# Substitutions in an antibody Fv directed at an Exiguobacterium acetyltransferase

An antibody binding this site on the Exiguobacterium GCN5-related N-acetyltransferase must cover β-strands, loops and helix edges where acidic, basic and aromatic side chains lie close together. The problem is to bury this mixed surface without stranding polar groups or crowding like charges. All structures here are modeled, and every statement about binding is a prediction drawn from them rather than a measurement.

Target sequence: MELKRADQKIEAYQEGQAVGEITYSDTKGGKWIIDHTYVDPNHRNQQIGEQLVKAIVEWAREEQVKLLPLCPFAKKEFEQTPDYADVSA

Starting Fv: VH: QVQLVESGGGVVQPGRSLRLSCAASGFTFSNYRMHWVRQAPGKGLEWVALIRLIGSVKYYADSVKGRFTISRDNSKNTVYLQVNTLRAEDTALYYCAREDFPSDSFYPVAFLYWGQGTLVTVSS VL: QSVLTQPPSVSAAPGQMVTISCSGSSSNNGGYAISWYQHLPGTAPKLLIYDSNKRPSGIPDRFSGSKSGTSVTLGITGLQTGDEADYYCGTYQMNNYEVVFGGGTKLTVL

Backbone model:
Amino acid sequence: MELKRADQKIEAYQEGQAVGEITYSDTKGGKWIIDHTYVDPNHRNQQIGEQLVKAIVEWAREEQVKLLPLCPFAKKEFEQTPDYADVSA
Amino acid sequence: QVQLVESGGGVVQPGRSLRLSCAASGFTFSNYRMHWVRQAPGKGLEWVALIRLIGSVKYYADSVKGRFTISRDNSKNTVYLQVNTLRAEDTALYYCAREDFPSDSFYPVAFLYWGQGTLVTVSS
Amino acid sequence: QSVLTQPPSVSAAPGQMVTISCSGSSSNNGGYAISWYQHLPGTAPKLLIYDSNKRPSGIPDRFSGSKSGTSVTLGITGLQTGDEADYYCGTYQMNNYEVVFGGGTKLTVL
Repeated sequence: MELKRADQKIEAYQEGQAVGEITYSDTKGGKWIIDHTYVDPNHRNQQIGEQLVKAIVEWAREEQVKLLPLCPFAKKEFEQTPDYADVSA
Repeated sequence: QVQLVESGGGVVQPGRSLRLSCAASGFTFSNYRMHWVRQAPGKGLEWVALIRLIGSVKYYADSVKGRFTISRDNSKNTVYLQVNTLRAEDTALYYCAREDFPSDSFYPVAFLYWGQGTLVTVSS
Repeated sequence: QSVLTQPPSVSAAPGQMVTISCSGSSSNNGGYAISWYQHLPGTAPKLLIYDSNKRPSGIPDRFSGSKSGTSVTLGITGLQTGDEADYYCGTYQMNNYEVVFGGGTKLTVL
């Protein structure tokens, strides 16, 4: 599986096929609001959503920004993953 | 008691413009993506536009790209659709819809709440 | 341009059942998370099914969704005259950042 950063999003690809995405809204004040997490229904149960959240957390660390996980999937993932606290807004 | 109330429709000549509004209440407006969906007489539903939470990221159907502008004012709990250079095929009932997040789901694209619509008639 | 294909019409008698199909023509546009809407003229559309097979609160279980491969089906059992409406499937398309609706299916209860 390949993860690609794009403008305000990370896309997940499997064998060249787009299988998921996570998007954020940039407040321009050092905070990104995670507002959408999507995984293609035919590719569920492969931890793609969890990998997308992990990837946006790693990106936020590199950019020295905080994340507000507003979408329900990302919010639950942050609640269950103490290691994300350093980027939690 | 989520409510969405559209306004600003009317009868206009081709080439003219209107500004449609959708006033929202009963929820934290700034936490939701907002959409416009229209239905021409005798036709099906057509998605028109999407605006994300901050208002800087917007998407449009090809049929309206370059002519319509979606915007929002989170301090007024209102989403707008500026409809310019109107054509006869833009005649439709325009609905405002809230993009909902099913609980713990990957699929935020379901429209549980809609307004009643505002009618735009483009007539020469 | 994405297309969700629905039959233009279906009909059955009160008490019977119908199915309405919705199928996508594009393989990679995220076309399998289908929502279903009931649309009575003069009212707002009403969400019946999301994520292909889930019902929001307040929708009776005689409305159901299922999927098989690239096709998704709305099932309606125990048909009532009040079920006469247009029915639309819809889906989010990830690559195009847009929502697409099917052409609609008119249900007649005879």

Residues are numbered sequentially along each chain. Each mutant is compared with the parent sequence, the best design up to that point.

## 1. Heavy L53R/light N28W

Heavy L53 rests against target D35, and light N28 only grazes target Q17. Replacing them with arginine and tryptophan is predicted to make binding much weaker, so the parent sequence stays. Heavy R53 reaches target S25, I33 and D35 but forms no salt bridge, light W28 finds no lasting partner, and heavy P108 leaves target H36. A partly buried, unpaired charge may be costly, though either substitution could be responsible.

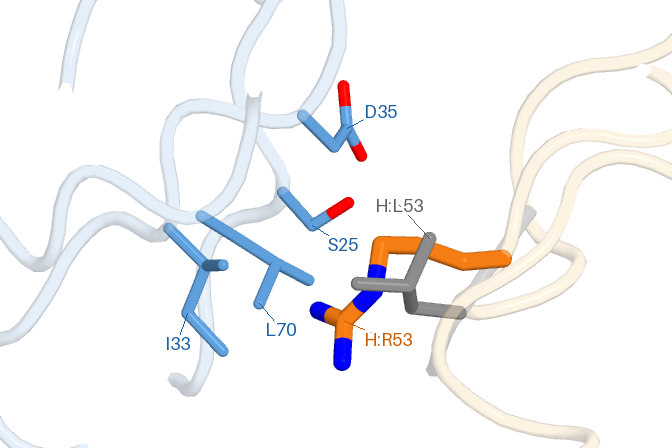
Heavy L53R near target S25, I33, D35 and L70, with the old side chain in gray, the new one in orange and target residues in blue. In every panel, a dashed line is a polar contact in that particular model; the discussion ignores those that don't recur across predictions.

## 2. Heavy I54Y/light N28R

Tyrosine replaces heavy I54, which contacts target S25, and arginine replaces the peripheral light N28. Predicted binding is essentially unchanged, and neither is kept. Heavy Y54 lies against target T27 and I33, while light R28 still only skims target Q17. Heavy Y107 and P108 lose their contacts with target Y38 and H36, perhaps offsetting any gain.

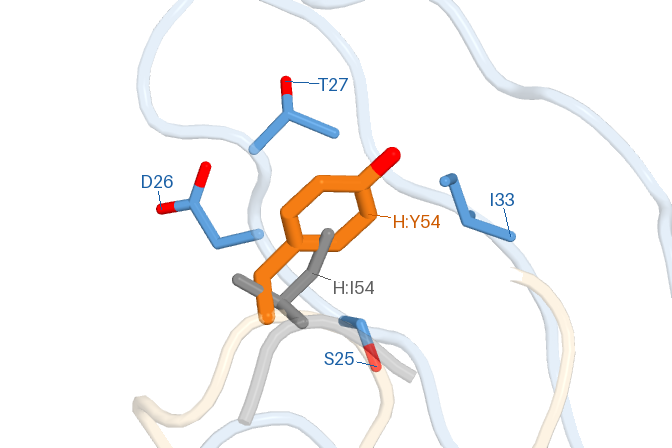
Heavy I54Y with target S25, D26, T27 and I33.

## 3. Heavy Y107H/light Y97G

Heavy Y107 leans on target Y38, and light Y97 touches and hydrogen-bonds to target K9. With histidine and glycine in their places, the Fv is predicted to bind more tightly and becomes the parent sequence. Heavy H107 sits against target H36, hydrogen-bonds to it, and pairs backbone to backbone with target T37. Light G97 gives up the lysine contact, while heavy V57 gains one with target Q8. The smaller polar ring plausibly fits closer to the strand, but this mutant cannot separate the two substitutions.

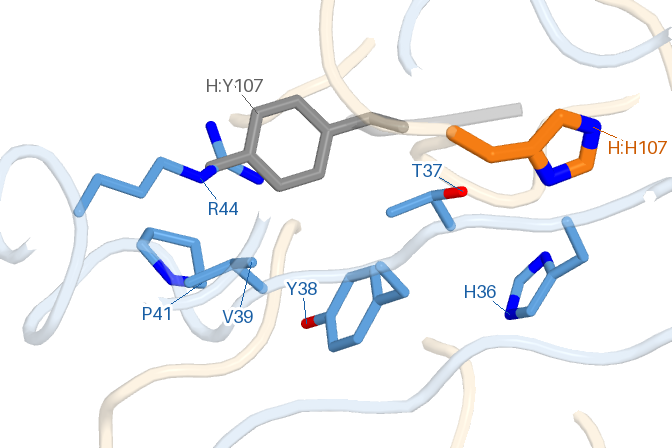
Heavy Y107H with target H36, T37, Y38, V39, P41 and R44.

## 4. Heavy R33E

Heavy R33, in CDR-H1, lies against target H36 and in the starting model also forms a salt bridge with target D35. The glutamate mutant is predicted to bind far worse and is dropped. Its complex cannot be modeled reliably, so new contacts are unknown. Reversing the charge near target D35 probably introduces repulsion while removing a long contacting side chain.

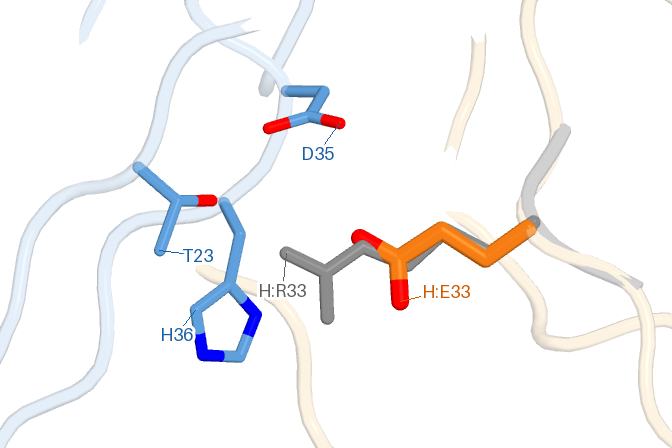
Heavy R33E laid onto the earlier design's pose, with target T23, D35 and H36.

## 5. Light Y92D

Light Y92, in CDR-L3, contacts target E21 and hydrogen-bonds to it. Aspartate here is predicted to bind more weakly and is not retained. Light D92 keeps no consistent hold on the target, and the backbone bond between heavy H107 and target T37 disappears. A short carboxylate probably cannot fill the ring's space and makes a poor neighbor for glutamate.

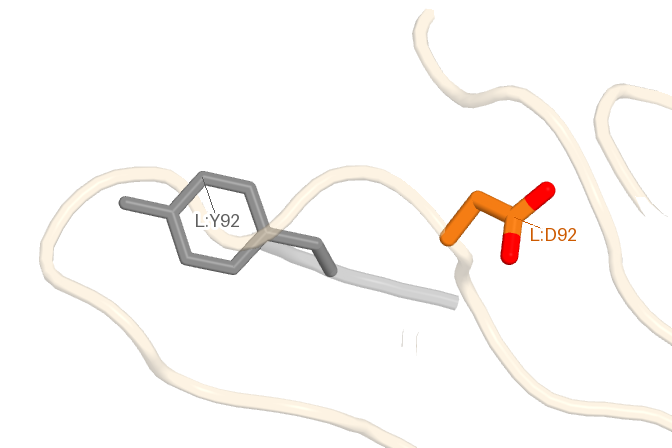
Light Y92D, with the old binder laid onto the new pose and no target residue close enough to draw.

## 6. Heavy R52N

Heavy R52, in CDR-H2, touches target T23 and holds its positive charge near target K9. The asparagine mutant is predicted to bind better and is adopted as the parent sequence. Heavy N52 hydrogen-bonds to target S25, the backbone of heavy L53 does likewise, and heavy I54 gains contact with target D26. A small neutral amide likely relieves repulsion and lets the loop settle against the strand.

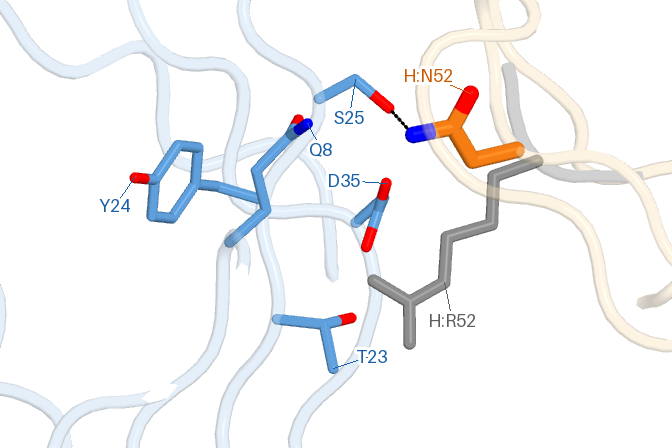
Heavy R52N with target Q8, T23, Y24, S25 and D35.

## 7. Heavy S56I/light Y92G

Heavy S56, here changed to isoleucine, hydrogen-bonds to target Q8 through both side chain and backbone. Light Y92, changed to glycine, contacts target E21 and H36. Much weaker binding is predicted, and the parent sequence stands. Heavy I56 merely brushes target D26, and light G92 hardly reaches target Y38. New hydrogen bonds from light N96 to target K9 and E21 apparently cannot make up for losing the serine's bonds and the ring together.

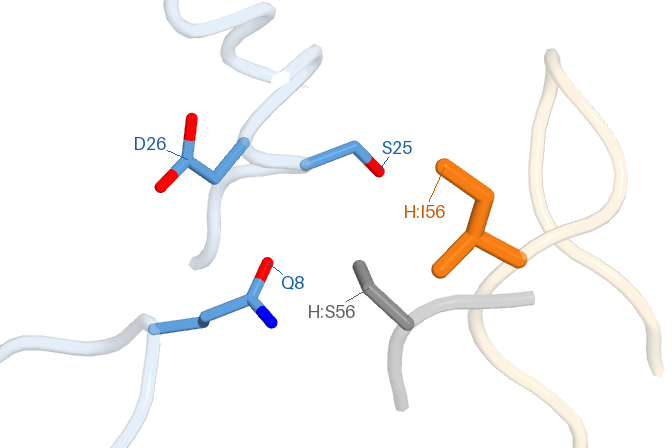
Heavy S56I with target Q8, S25 and D26.

## 8. Light Y32M/Y92V

Two light-chain tyrosines become aliphatic: Y32, which rests on target N42, and Y92, beside target E21 and H36. This mutant is predicted to bind far more weakly and is discarded. Light M32 makes only glancing contact with target P41, and light V92 offers a backbone hydrogen bond to target Y38. Light A33 and heavy F106 lose contact with target P41 and G49, respectively. Losing both broad rings may shift how the Fv is seated.

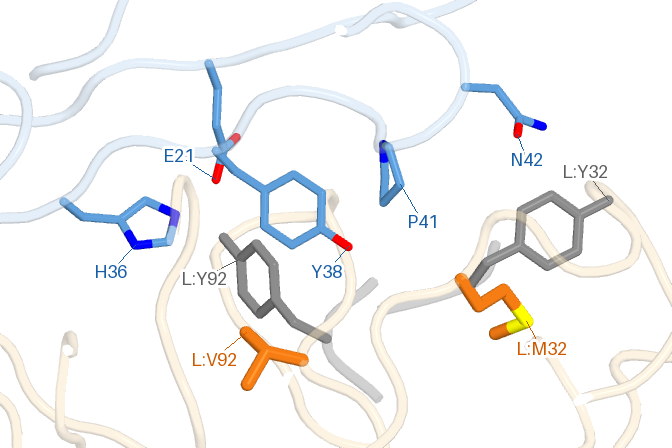
Light Y92V and Y32M with target E21, H36, Y38, P41 and N42.

## 9. Heavy F101A/F106S

In CDR-H3, heavy F101 touches target P72, and heavy F106 nestles among target T37, Y38, V39, R44, G49 and F73. Substituting alanine and serine leaves predicted binding about level, and the parent sequence keeps both rings. Heavy A101 scarcely meets the proline, while heavy S106 hydrogen-bonds to target R44. Heavy R33 and light Y92 gain hydrogen bonds to target H36. These may compensate, but the contacts do not fully explain why so much packing is dispensable.

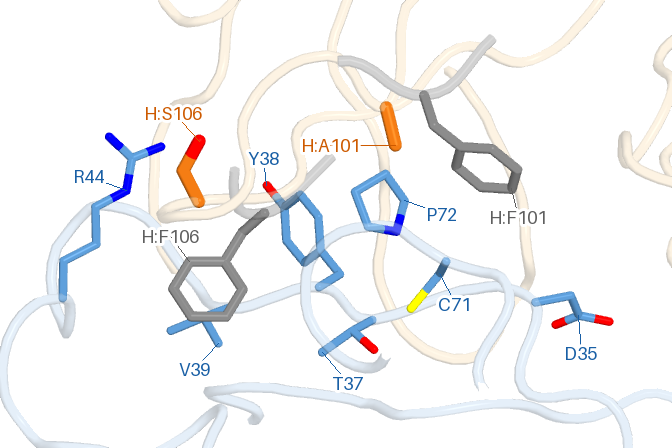
Heavy F106S and F101A with target D35, T37, Y38, V39, R44, C71 and P72.

## 10. Heavy R33Y/light Y32E

Tyrosine replaces heavy R33, next to target H36, and glutamate replaces light Y32, next to target N42. The pair is predicted to bind much worse and is set aside. No dependable arrangement of the complex emerges. Losing the arginine is a plausible cause, as in mutant 4, although the light-chain substitution may contribute.

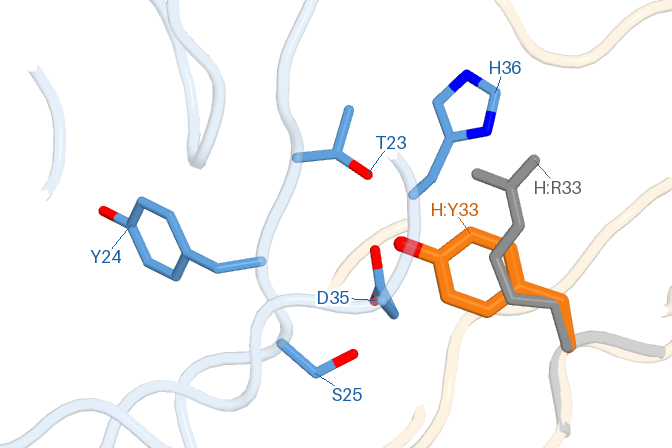
Heavy R33Y laid onto the earlier design's pose, with target T23, Y24, S25, D35 and H36.

## 11. Heavy I54F/S103D

Heavy I54 contacts target S25 and D26, whereas heavy S103 lies at the fringe of target P72. Phenylalanine and aspartate at these positions give a new parent sequence, predicted to bind more tightly. Heavy F54 spreads across target S25, T27 and I33, heavy D103 remains marginal, and heavy S56 loses its backbone bond to target Q8. Covering the target isoleucine with a nonpolar ring is a plausible benefit. However, tyrosine reaches the same patch in mutant 2 without a net gain, and the aspartate's contribution is not isolated.

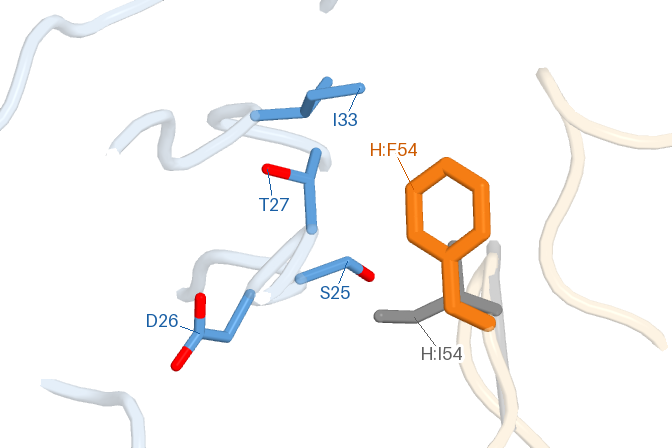
Heavy I54F with target S25, D26, T27 and I33.

## 12. Light Y92F

This substitution removes only the hydroxyl of light Y92, which bonds to target E21 while the side chain also meets target H36. The mutant is predicted to bind about as well, and tyrosine stays. Light F92 lies against target H36 and Y38 without the hydrogen bond. Together with the aspartate, glycine and valine mutants, this suggests that the ring matters more than its hydroxyl.

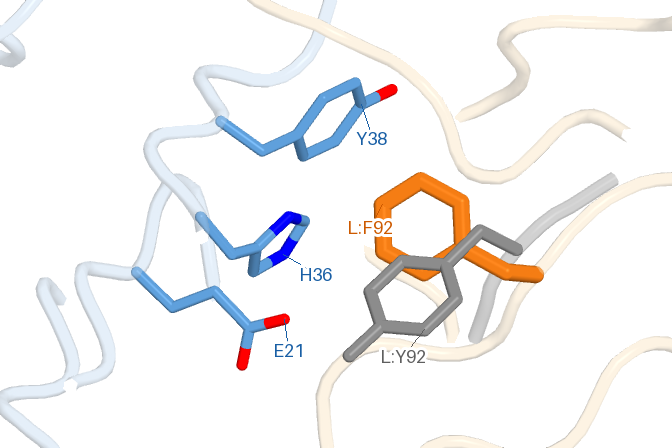
Light Y92F with target E21, H36 and Y38.

## 13. Light M94L

Light M94 covers target A18, V19, G20, E21 and Y38. Leucine makes no appreciable difference to predicted binding and is not carried forward. It touches the same residues, suggesting that this patch accepts either medium-sized hydrophobic side chain.

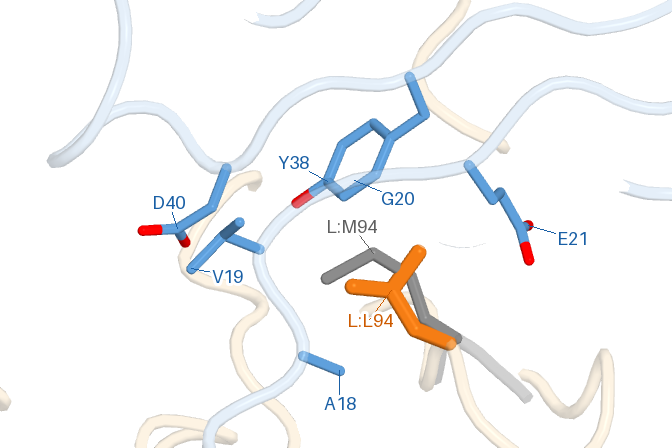
Light M94L with target A18, V19, G20, E21, Y38 and D40.

## 14. Heavy N52D/D104G

Heavy N52 hydrogen-bonds to target S25, and heavy D104 skirts target P72, F73 and K76. With aspartate and glycine, respectively, the Fv is predicted to bind far worse, leaving the parent sequence in place. The modeled complex is too uncertain to assign contacts. Aspartate lacks the amide's hydrogen-bond donor and brings negative charge near target D35, while glycine may loosen CDR-H3; either could account for the result.

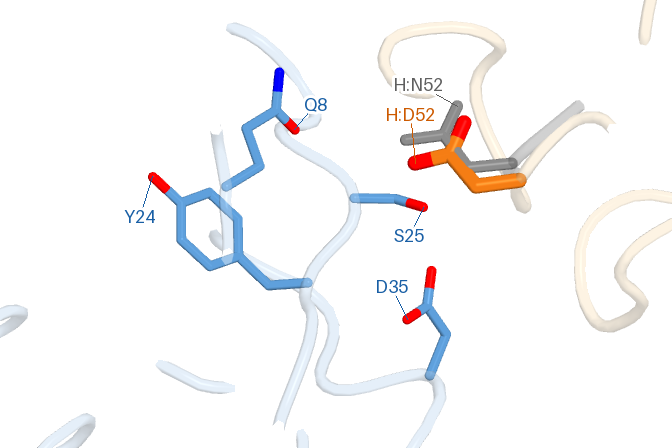
Heavy N52D laid onto the earlier design's pose, with target Q8, Y24, S25 and D35.

## 15. Heavy H107Y/light Y92F

Heavy H107, bonded to target H36 and T37, reverts to tyrosine, and light Y92, bonded to target E21, becomes phenylalanine. The combination is predicted to bind more weakly and is not kept. Heavy Y107 still touches target H36 and pairs with the T37 backbone, but loses the hydrogen bond to H36. Light F92 contacts target E21 and Y38. Because light Y92F alone is neutral, the loss probably reflects the histidine and its hydrogen bond.

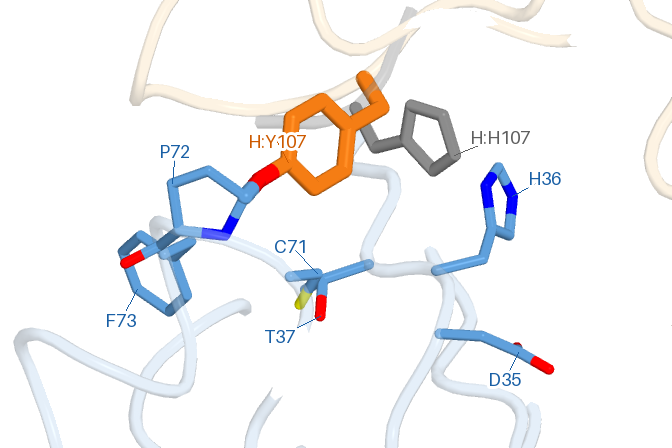
Heavy H107Y with target D35, H36, T37, C71, P72 and F73.

## 16. Heavy R33S

In the current parent sequence, heavy R33 lies along target D35 and H36. Shortening it to serine is predicted to weaken binding greatly, so arginine remains. Heavy S33 hardly reaches target D35, heavy F54 slips off target S25, and light Y92 leaves target H36. Since even a neutral replacement is costly, the arginine's reach and positive charge both seem useful, perhaps also in positioning neighboring loops.

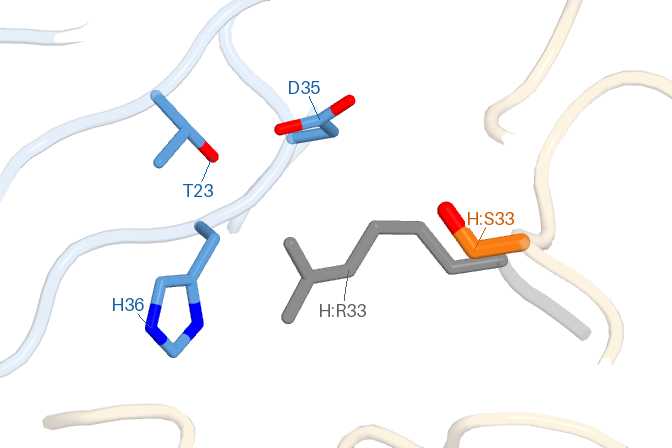
Heavy R33S with target T23, D35 and H36.

## 17. Heavy Y59E/D104W

Heavy Y59 makes slight contact with target K9, as heavy D104 does with target P72, F73 and K76. Changed to glutamate and tryptophan, they yield a mutant predicted to bind worse, which is dropped. Heavy E59 forms no persistent pair with the lysine, although heavy W104 settles onto target P72. Removing an acid near target K76 may matter, but the contacts offer no clear explanation.

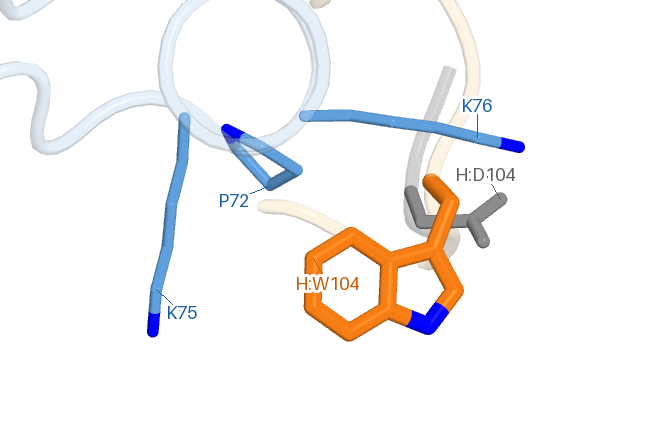
Heavy D104W with target P72, K75 and K76.

## The final design and what the target favors

The best design is mutant 11, carrying heavy R52N/I54F/S103D/Y107H and light Y97G. Its interface is modeled with confidence, and it is predicted to bind much more tightly than the starting Fv.

Final Fv: VH: QVQLVESGGGVVQPGRSLRLSCAASGFTFSNYRMHWVRQAPGKGLEWVALINLFGSVKYYADSVKGRFTISRDNSKNTVYLQVNTLRAEDTALYYCAREDFPDDSFHPVAFLYWGQGTLVTVSS VL: QSVLTQPPSVSAAPGQMVTISCSGSSSNNGGYAISWYQHLPGTAPKLLIYDSNKRPSGIPDRFSGSKSGTSVTLGITGLQTGDEADYYCGTYQMNNGEVVFGGGTKLTVL

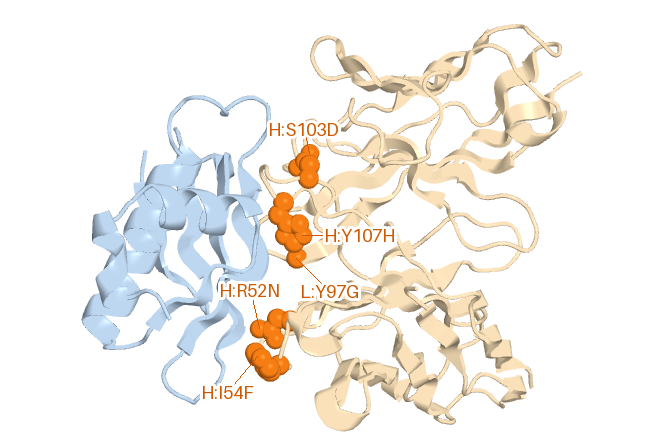
The whole final complex, with the target in pale blue, the binder in pale orange and side chains that differ from the start as orange spheres.

The predictions favor close contact with the target strand running from D35 to Y38. Arginine at heavy 33 lies along target D35 and H36, histidine at heavy 107 hydrogen-bonds to H36, and an aromatic ring at light 92, either tyrosine or phenylalanine, sits alongside. Near target S25, they favor a small neutral amide at heavy 52, with leucine at heavy 53 and possibly phenylalanine at heavy 54 covering target I33.

Light 94 accepts methionine or leucine over target A18 to E21. The heavy F101/F106 pair makes extensive contact, yet can be replaced with little predicted cost. Heavy S56 and light Y32 are prudent to retain, though they are only altered alongside other sensitive positions.

The predictions argue against replacing heavy R33, restoring arginine at heavy 52 near target K9, or putting an acid at light 92 beside target E21. Less certainly, they also disfavor aspartate at heavy 52, arginine at heavy 53, small nonaromatic residues at light 92 and removal of heavy D104.